# Computed replacements in a minibinder against the exodeoxyribonuclease VII large subunit

The target was the exodeoxyribonuclease VII large subunit from Faecalibaculum rodentium, in a sequence that may be one domain of it.

Target sequence: MSEQLVVPVSALVTRIKTCLQQNLRLDGAWIQGEISNLTRHRSGHYYFSIKDAASELTCVMFRSYVQKMNFRLEEGMSVLASGDVNVYEQRGSLQFYVRALKPDGVGELYLELERRKKKLEAEGIFSLNKRPKPRGIQKIGIITAKEGAAPVSYTHLTLPTIVGV

Starting binder sequence: DNERAHEIILLFFTGTFYFLVKEGLSEEEKEEAKADVRLFLEEYGVEKVLSVLKEAFKNYPSYEEVRELFEEFLEAIKEWEEENN

A model of the two together, with the target as the first chain:
């Protein structure tokens, strides 16, 4: 055939939606990101985006699921989200229907563990060199600058040392 | 603003139709959805809510249960208009 294949935009978007419905398997995965543009509508539904450094996903969480949360959702909070993805065909855009949210303590926990690790290393070196004053293990220490609620992807700091006191 | 209101109403209707198709809605859940529509009518007005409802329905036109709920929403909007003329 000497002619180019021509497809309407709507046909392409429908094929994308179908492909996504048939092949996307979240299988209980939690989507990590930061809450942005939060509206707690008086109907009880929450409207927001979940974003990271690269992407943003438009979300709604209906009242029946909001009522099951055991914490207060706030703008800028780092979260883990579970839900369903749908394609809004008229705009070719994604919508995420959130069924569950939980606080993402990974970033905060990681930063806190790094602060404690740095403090213990400093106190360990100090204690070993002079005499045994092992108070540092119980003392919380080094406050680092907030590096945001970004996902844990510190390539230079990726040593998980929860036990390494 | 007007763009944010559109997004809120749209996500409500498209999400409601999505869950209707995927899981079904009980009669109680449909009544709660109609109560939510009345909140949107009070907050954003008939013209905006009706326009967005029609837009959301175009995303699901082949589903009989979606058409039925769409008509129930139209009826609820009409009833609200009559009450608030």
């Amino acid at each position: 055939m000497s002619e180019q294949l021509v497809v309407p935009v709507s046909a392409l978007v429908t094929r994308i939606k179908t492909c996504l419905q048939q092949n996307l398997r979240l299988d209980g995965a939690w989507i990590q990101g930061e809450i942005s543009n939060l509206t707690r509508h008086r109907s009880g539904h929450y409207y927001f985006s979940i974003k990271d450094a690269a992407s943003e996903l438009t979300c709604v969480m209906f009242r029946s699921y909001v009522q099951k949360m055991n914490f207060r959702l706030e703008e800028g909070m780092s979260v883990l989200a579970s839900g369903d993805v749908n394609v809004y065909e008229q705009r070719g855009s994604l919508q995420f229907y959130v069924r569950a949210l939980k606080p993402d303590g990974v970033g905060e926990l990681y930063l806190e563990l790094e602060r404690r690790k740095k403090k213990l290393e400093a106190e360990g070196i100090f204690s070993l060199n002079k005499r045994p004053k092992p108070r540092g293990i119980q003392k919380i220490g080094i406050i680092t600058a907030k590096e945001g609620a970004a996902p844990v992807s510190y390539t230079h700091l990726t040593l998980p040392t929860i036990v390494g006191v | 603003d007007n763009e944010r209101a559109h997004e809120i109403i749209l996500l409500f209707f498209t999400g409601t139709f999505y869950f209707l198709v995927k899981e079904g809605l009980s009669e109680e859940e449909k009544e709660e959805a109609k109560a939510d529509v009345r909140l949107f009518l009070e907050e954003y007005g008939v013209e905006k809510v009706l326009s967005v409802l029609k837009e959301a329905f175009k995303n699901y036109p082949s589903y009989e249960e979606v058409r039925e709920l769409f008509e129930e929403f139209l009826e609820a909007i009409k009833e609200w208009e009559e009450e608030n003329n």

No laboratory assay was performed: the structures and every effect on binding given here are model predictions.

## 1. T14L and F19L

The starting design served as the first baseline. Both replacements lay on helix 1 of the binder. Thr14 packed on the target's Tyr88 and hydrogen-bonded to its Gln95, while Phe19 packed on the target's Phe62, Tyr97 and Arg99. Each residue was changed to leucine.

In the model, the double mutant associated with the target far less readily than the baseline, which was therefore kept. No reliable placement emerged for the mutant, so its new contacts could not be read. Leucine has neither the hydroxyl of threonine nor the aromatic ring of phenylalanine, and either loss may have contributed; the pair was not separated.

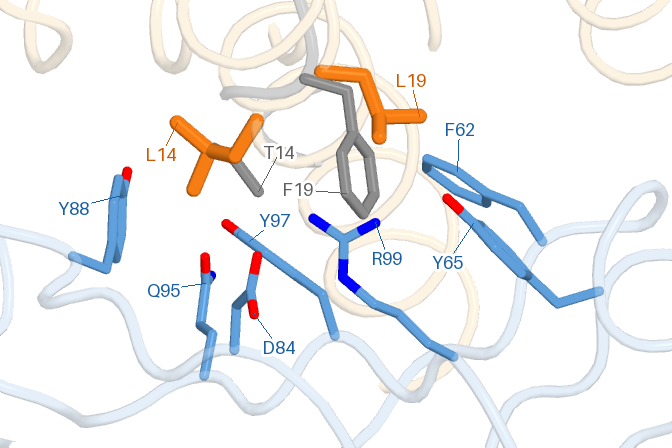
Close-up of T14L and F19L laid onto the earlier design's pose, with the old side chains in gray, the new ones in orange and target residues including Phe62, Tyr88, Gln95, Tyr97 and Arg99 in blue. These views use one predicted model apiece and draw its polar contacts as dashes; the text goes by what most predictions agree on, which may be fewer bonds.

## 2. H6Y and T14S

Both replacements were again on helix 1. His6 had no steady contact with the target. Thr14 packed on the target's Tyr88 and hydrogen-bonded to its Gln95.

When H6Y and T14S were assessed together, the binder was predicted to outperform the baseline, and this mutant became the new baseline. Tyr6 packed on the target's Arg91 and hydrogen-bonded to it, and Ser14 kept both contacts of the threonine. Elsewhere, the backbone of Glu55 gained a hydrogen bond to the target's Tyr88, while Asn59 lost its bond to the backbone of Glu89 and Tyr60 lost its bond to Asn86. The new contact at position 6 probably helped, since tyrosine offers both a ring and a hydroxyl to an arginine, but the share of each replacement was unresolved.

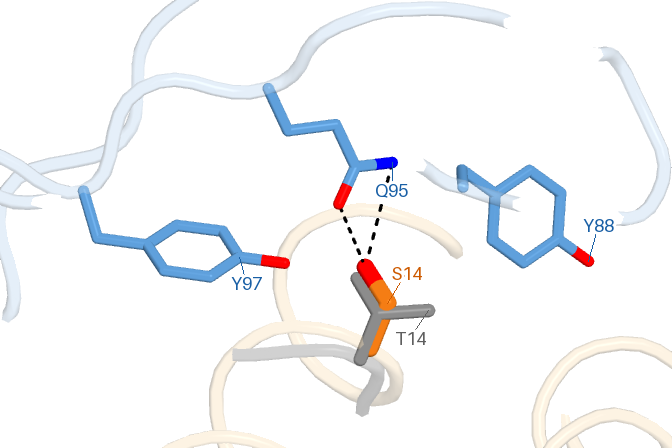
Close-up of T14S, with the target's Tyr88, Gln95 and Tyr97.

## 3. L11F and E43Q

Leu11, on helix 1, packed on the target's Tyr47, Thr58, Val60 and Gln95. Glu43, on helix 2, hydrogen-bonded to the target's His41, packed on His41 and Arg42, and formed a salt bridge with Arg42. The mutant put phenylalanine at position 11 and glutamine at position 43.

With L11F and E43Q on this binder, the target was predicted to be bound much more loosely, and the baseline stood. The model did not settle on a dependable pose, which left the new contacts unknown. Phenylalanine is bulkier than leucine and may have fitted poorly among four neighbors, although the pairing with E43Q left the cause open.

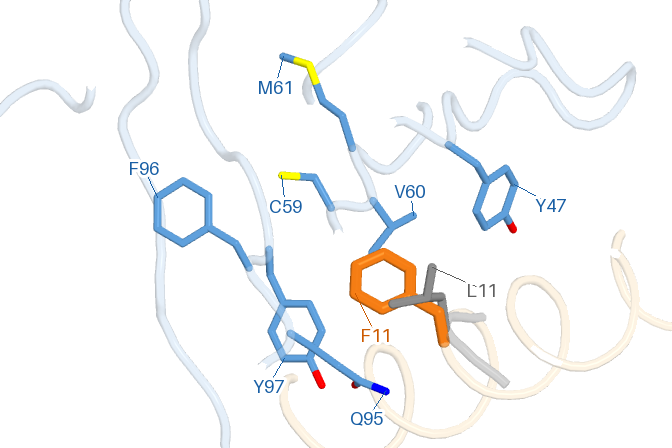
Close-up of L11F laid onto the earlier design's pose, with target residues including Tyr47, Val60, Gln95 and Tyr97.

## 4. L39W and E43L

Both positions were on helix 2. Leu39 packed on the target's Arg42 and Ser43. Glu43 hydrogen-bonded to His41 of the target, packed on His41 and Arg42, and paired its charge with Arg42. Tryptophan replaced the first and leucine the second.

The predicted effect of L39W and E43L on binding was strongly negative, and the baseline was retained. The mutant's position on the target remained uncertain, so no contacts were assigned to either new side chain. One plausible factor was that leucine can neither hydrogen-bond through its side chain nor pair with a positive charge, but L39W was not tested apart from it.

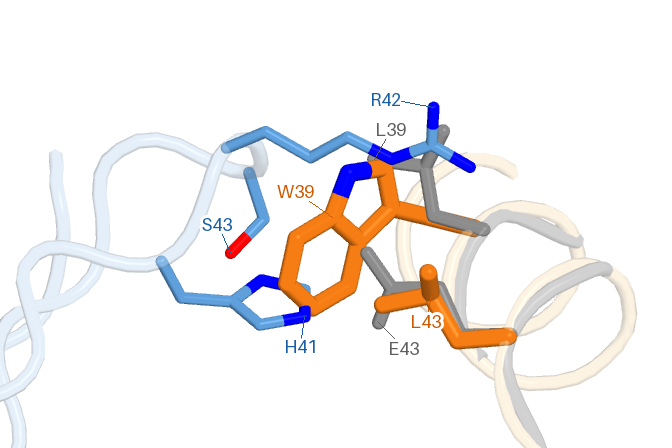
Close-up of L39W and E43L laid onto the earlier design's pose, with the target's His41, Arg42 and Ser43.

## 5. G15A and A56L

Gly15, on helix 1, made only slight contact with the target's Phe62 and Tyr97. Ala56, on helix 3, made similarly light contact with Tyr88. Both replacements enlarged the side chain, to alanine and leucine respectively.

After G15A and A56L, the binder was expected to hold on to the target far more loosely than the baseline does, and the change was not carried forward. The model gave no trustworthy arrangement of the complex. The added bulk may have crowded one or both sites, but which one mattered could not be determined.

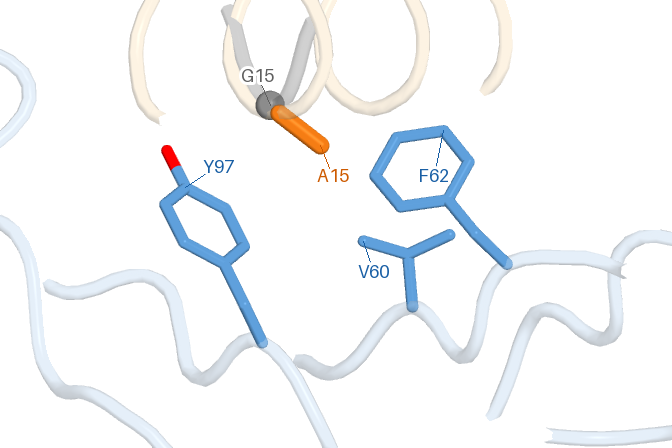
Close-up of G15A laid onto the earlier design's pose, with the target's Val60, Phe62 and Tyr97.

## 6. K22Y and Y60D

Lys22, on helix 1, formed a salt bridge with the target's Asp84, though it also sat near the like charge of Arg99. Tyr60, in a loop, touched the target's Lys17 and Asn86 only lightly. The mutant carried tyrosine at 22 and aspartate at 60.

The target was predicted to associate far less readily with this variant than with the baseline, which remained in place. The binder shifted on the target. Tyr22 was left with a faint contact to Gln21, and Asp60 with a faint one to Lys17. Ser14 no longer packed on Tyr88, Tyr18 lost its hydrogen bond to Asp84, and Leu39 no longer packed on Arg42. Neutral tyrosine cannot replace the charge pairing of lysine with Asp84, which may explain part of the loss.

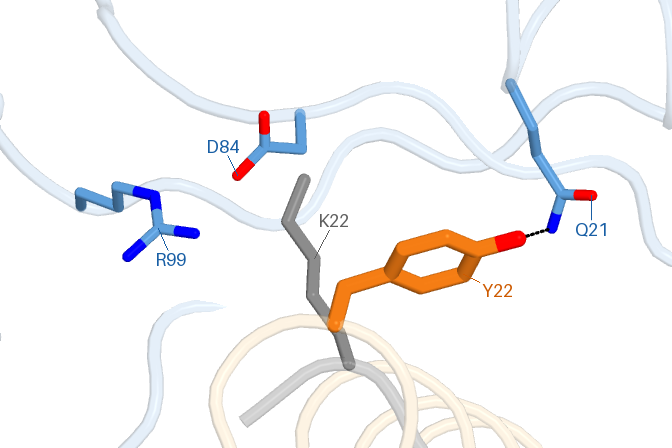
Close-up of K22Y, with the target's Gln21, Asp84 and Arg99.

## 7. S14E and E43Q

Ser14 packed on the target's Tyr88 and hydrogen-bonded to Gln95. Glu43 hydrogen-bonded to His41, packed on His41 and Arg42, and formed a salt bridge with Arg42. Glutamate was placed at 14 and glutamine at 43.

Assessed with S14E and E43Q, the binder was predicted to underperform the baseline by a wide margin, and the baseline was unchanged. A consistent pose was not obtained, so the fate of the old contacts was unclear. Glutamate is considerably larger than serine and may have been too long for position 14, but this mutant alone did not isolate that effect.

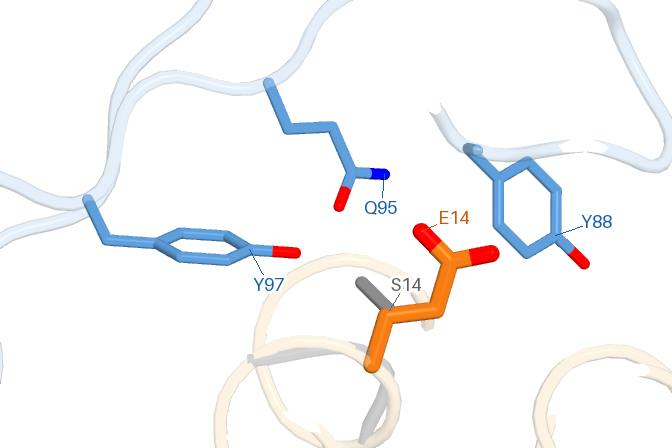
Close-up of S14E laid onto the earlier design's pose, with the target's Tyr88, Gln95 and Tyr97.

## 8. K48M and N59Q

Both replacements were on helix 3. Lys48 had no steady contact with the target, and Asn59 packed on the target's Glu89.

K48M and N59Q together were predicted to make the binder hold the target more tightly, and the double mutant became the baseline. Gln59 packed on Tyr88 and its side chain hydrogen-bonded to the backbone of Glu89. Met48 still had no steady contact, and the backbone hydrogen bond from Glu55 to Tyr88 was lost. Glutamine keeps the amide of asparagine on a longer side chain, which probably suited this site; the contacts did not show what K48M contributed, if anything.

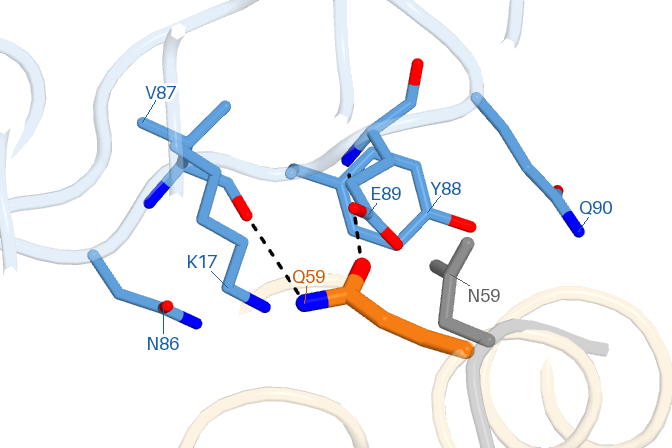
Close-up of N59Q, with target residues including Asn86, Tyr88, Glu89 and Gln90.

## 9. F12L and Q59I

Phe12, on helix 1, packed on the target's His45 and Phe62. Gln59, on helix 3, packed on Tyr88 and hydrogen-bonded to the backbone of Glu89. Leucine and isoleucine took their places.

The predicted effect of F12L and Q59I on binding was negative and large, so the baseline was kept. The model could not place the mutant with confidence. Isoleucine lacks the amide of glutamine and could not have preserved its hydrogen bond, but the loss of the aromatic ring at position 12 could equally have mattered.

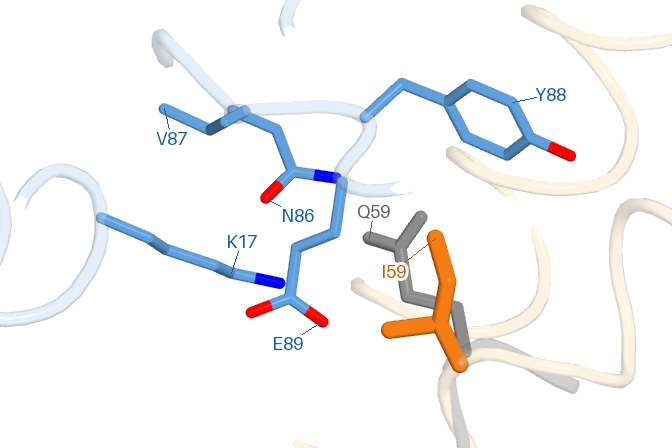
Close-up of Q59I laid onto the earlier design's pose, with target residues including Asn86, Tyr88 and Glu89.

## 10. L10Y and Y18N

Both positions were on helix 1. Leu10 packed on the target's Tyr88. Tyr18 hydrogen-bonded to Asp84 and packed on Asp84, Asn86 and Tyr97. The replacements were tyrosine and asparagine.

After L10Y and Y18N, the binder was predicted to hold on to the target much more loosely than the baseline, which stood. Tyr10 packed on Tyr88 and also on Gln95, whereas Asn18 packed only on Tyr97. Ser14 exchanged its hydrogen bond to Gln95 for one to Tyr97, and both Phe12 and Phe19 stopped packing on Phe62. Asparagine is smaller than tyrosine and has no ring, which fits the contacts lost at position 18, although L10Y was not excluded as a cause.

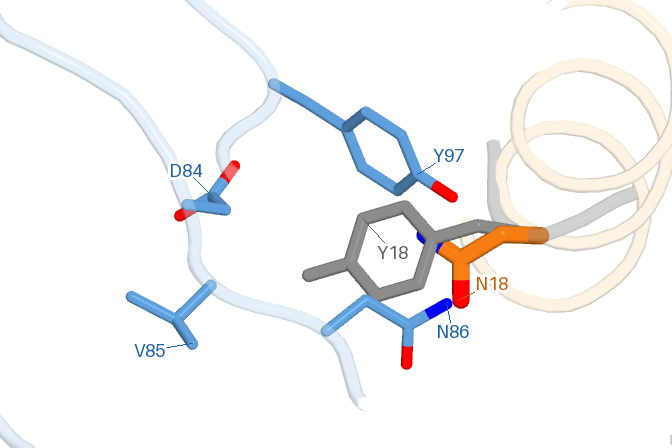
Close-up of Y18N, with the target's Asp84, Val85, Asn86 and Tyr97.

## 11. Y44N and Q59Y

Tyr44, on helix 2, made slight contact with the target's His41. Gln59 packed on Tyr88 and hydrogen-bonded to the backbone of Glu89. Asparagine was introduced at 44 and tyrosine at 59.

In the model, this variant associated with the target far less readily than the baseline, and it was set aside. Its pose was too uncertain for contacts to be described. Tyrosine is bulkier than glutamine and lacks its amide, so it may have suited position 59 poorly; the effect of Y44N was not separated.

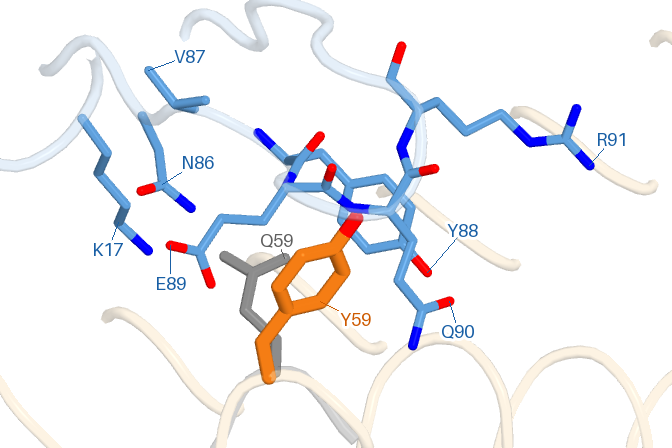
Close-up of Q59Y laid onto the earlier design's pose, with target residues including Tyr88, Glu89, Gln90 and Arg91.

## 12. S14D and E43Q

In the current baseline, Ser14 hydrogen-bonded to the target's Gln95. Glu43 hydrogen-bonded to His41, packed on His41 and Arg42, and formed a salt bridge with Arg42. The mutant combined aspartate at 14 with glutamine at 43.

Assessed with S14D and E43Q, the binder was predicted to perform about like the baseline, which was retained. Asp14 hydrogen-bonded to Asn86 and Tyr97 and packed on Tyr88. Gln43 kept only the hydrogen bond to His41. The backbones of Ile8 and Gly15 gained hydrogen bonds to Tyr47 and Tyr97, and Phe19 packed on Tyr65, but Phe12 left Phe62. The new polar contacts may have offset the lost charge pairing with Arg42.

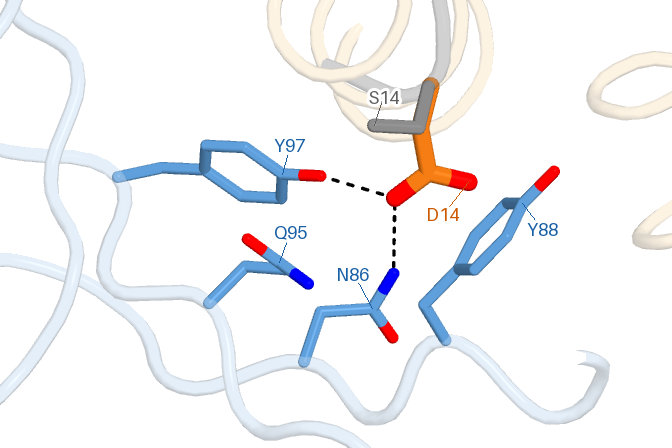
Close-up of S14D, with the target's Asn86, Tyr88, Gln95 and Tyr97.

## 13. S14M and E42L

Ser14 hydrogen-bonded to the target's Gln95. The binder's Glu42, on helix 2, formed a salt bridge with the target's Arg42. Methionine and leucine replaced them.

With S14M and E42L on this binder, the target was predicted to be bound much more loosely, and the baseline did not change. No firm pose was found. Both new side chains are uncharged and nonpolar, so neither could have reproduced the polar contact it displaced; their separate effects remained unknown.

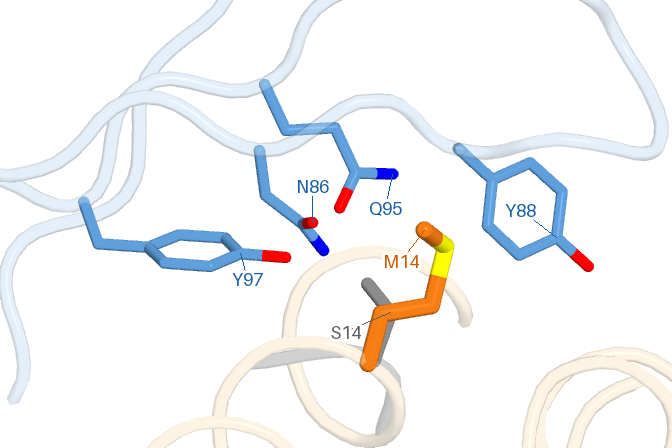
Close-up of S14M laid onto the earlier design's pose, with the target's Asn86, Tyr88, Gln95 and Tyr97.

## 14. S14D and E23M

Ser14 hydrogen-bonded to the target's Gln95, and Glu23, also on helix 1, formed a salt bridge with Arg99. Aspartate was placed at 14 and methionine at 23.

The predicted effect of S14D and E23M on binding was strongly negative, and the baseline was kept. Asp14 again hydrogen-bonded to Asn86 and Tyr97, but Met23 only grazed Tyr65 and Arg99. Arg4 lost its hydrogen bond to the backbone of Tyr47, Phe12 its packing on Phe62, and Tyr18 its hydrogen bond to Asp84. Because S14D had been tolerated alongside E43Q, the loss of negative charge opposite Arg99 was the likelier cause.

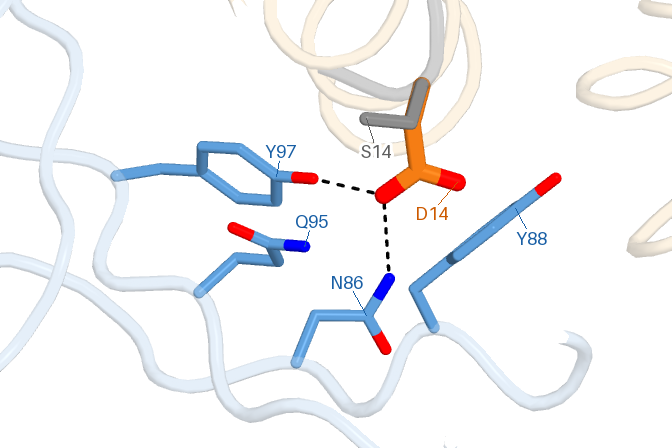
Close-up of S14D in the mutant that also carried E23M, with the target's Asn86, Tyr88, Gln95 and Tyr97.

## 15. L11Y and D36Y

Leu11 packed on the target's Tyr47, Thr58, Val60 and Gln95. Asp36, on helix 2, hydrogen-bonded to His45, packed on it, and formed a salt bridge with Arg63. Both residues were changed to tyrosine.

After L11Y and D36Y, the binder was expected to hold on to the target far more loosely than the baseline does, so the baseline stood. The model offered no dependable pose. Tyrosine is larger and more polar than leucine, and it lacks the negative charge that aspartate presented to Arg63; either change may have been harmful.

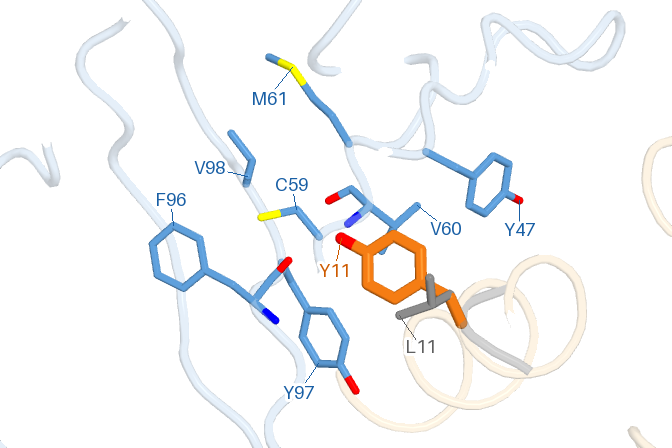
Close-up of L11Y laid onto the earlier design's pose, with target residues including Tyr47, Val60, Phe96 and Tyr97.

## Overall best design

The best design was the mutant from the eighth trial, which carried H6Y, T14S, K48M and N59Q. It was predicted to bind far better than the starting design.

Final binder sequence: DNERAYEIILLFFSGTFYFLVKEGLSEEEKEEAKADVRLFLEEYGVEMVLSVLKEAFKQYPSYEEVRELFEEFLEAIKEWEEENN

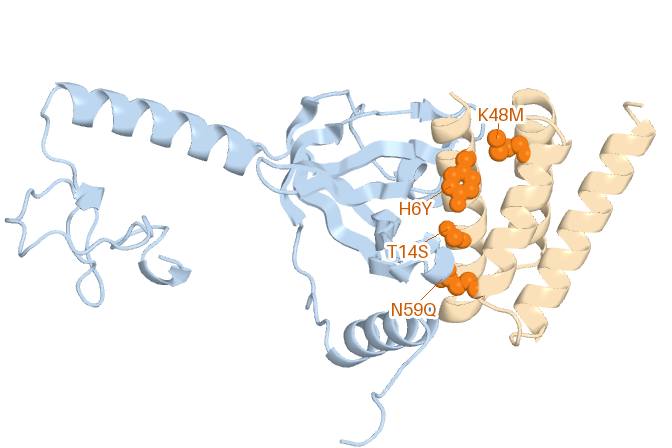
The whole final complex, with the target in pale blue, the binder in pale orange and the side chains that differ from the start as orange spheres.

## What this target wants from a binder

The predictions favored a largely hydrophobic face on helix 1. Leu10 packed on the target's Tyr88, Leu11 on Tyr47, Thr58, Val60 and Gln95, Phe12 on His45 and Phe62, and Phe19 on Phe62, Tyr97 and Arg99. Both aromatic replacements at Leu11 coincided with large predicted losses, so leucine is the safer choice, though each came with a second change. Tyr18 added a ring and a hydrogen bond to Asp84.

Charges around this face should complement the target: Lys22 toward Asp84, Glu23 toward Arg99, Glu32 and Asp36 toward Arg63, and Glu42 and Glu43 toward Arg42. Neutral replacements at 22, 23, 36 and 42 all accompanied large losses, with the clearest inference at 23. Position 43 was more forgiving: glutamine was tolerated once, beside S14D, whereas leucine appeared only in a much weaker mutant.

Position 14 favored a small polar side chain. Serine was part of an improvement and aspartate was tolerated once, while leucine, methionine and glutamate appeared only in much weaker mutants. Position 59 favored glutamine, which reached both Tyr88 and the backbone of Glu89; isoleucine and tyrosine there accompanied large losses. Tyr6 came in with an improvement, but its contact with Arg91 was not among the steady contacts of the final design, so its value is less certain.

The predictions therefore advise against adding bulk where helix 1 lies close to the target, removing charges that face an opposite charge, and exchanging hydrogen-bonding side chains for purely nonpolar ones. Because every mutant combined two replacements, these remain inferences about single positions.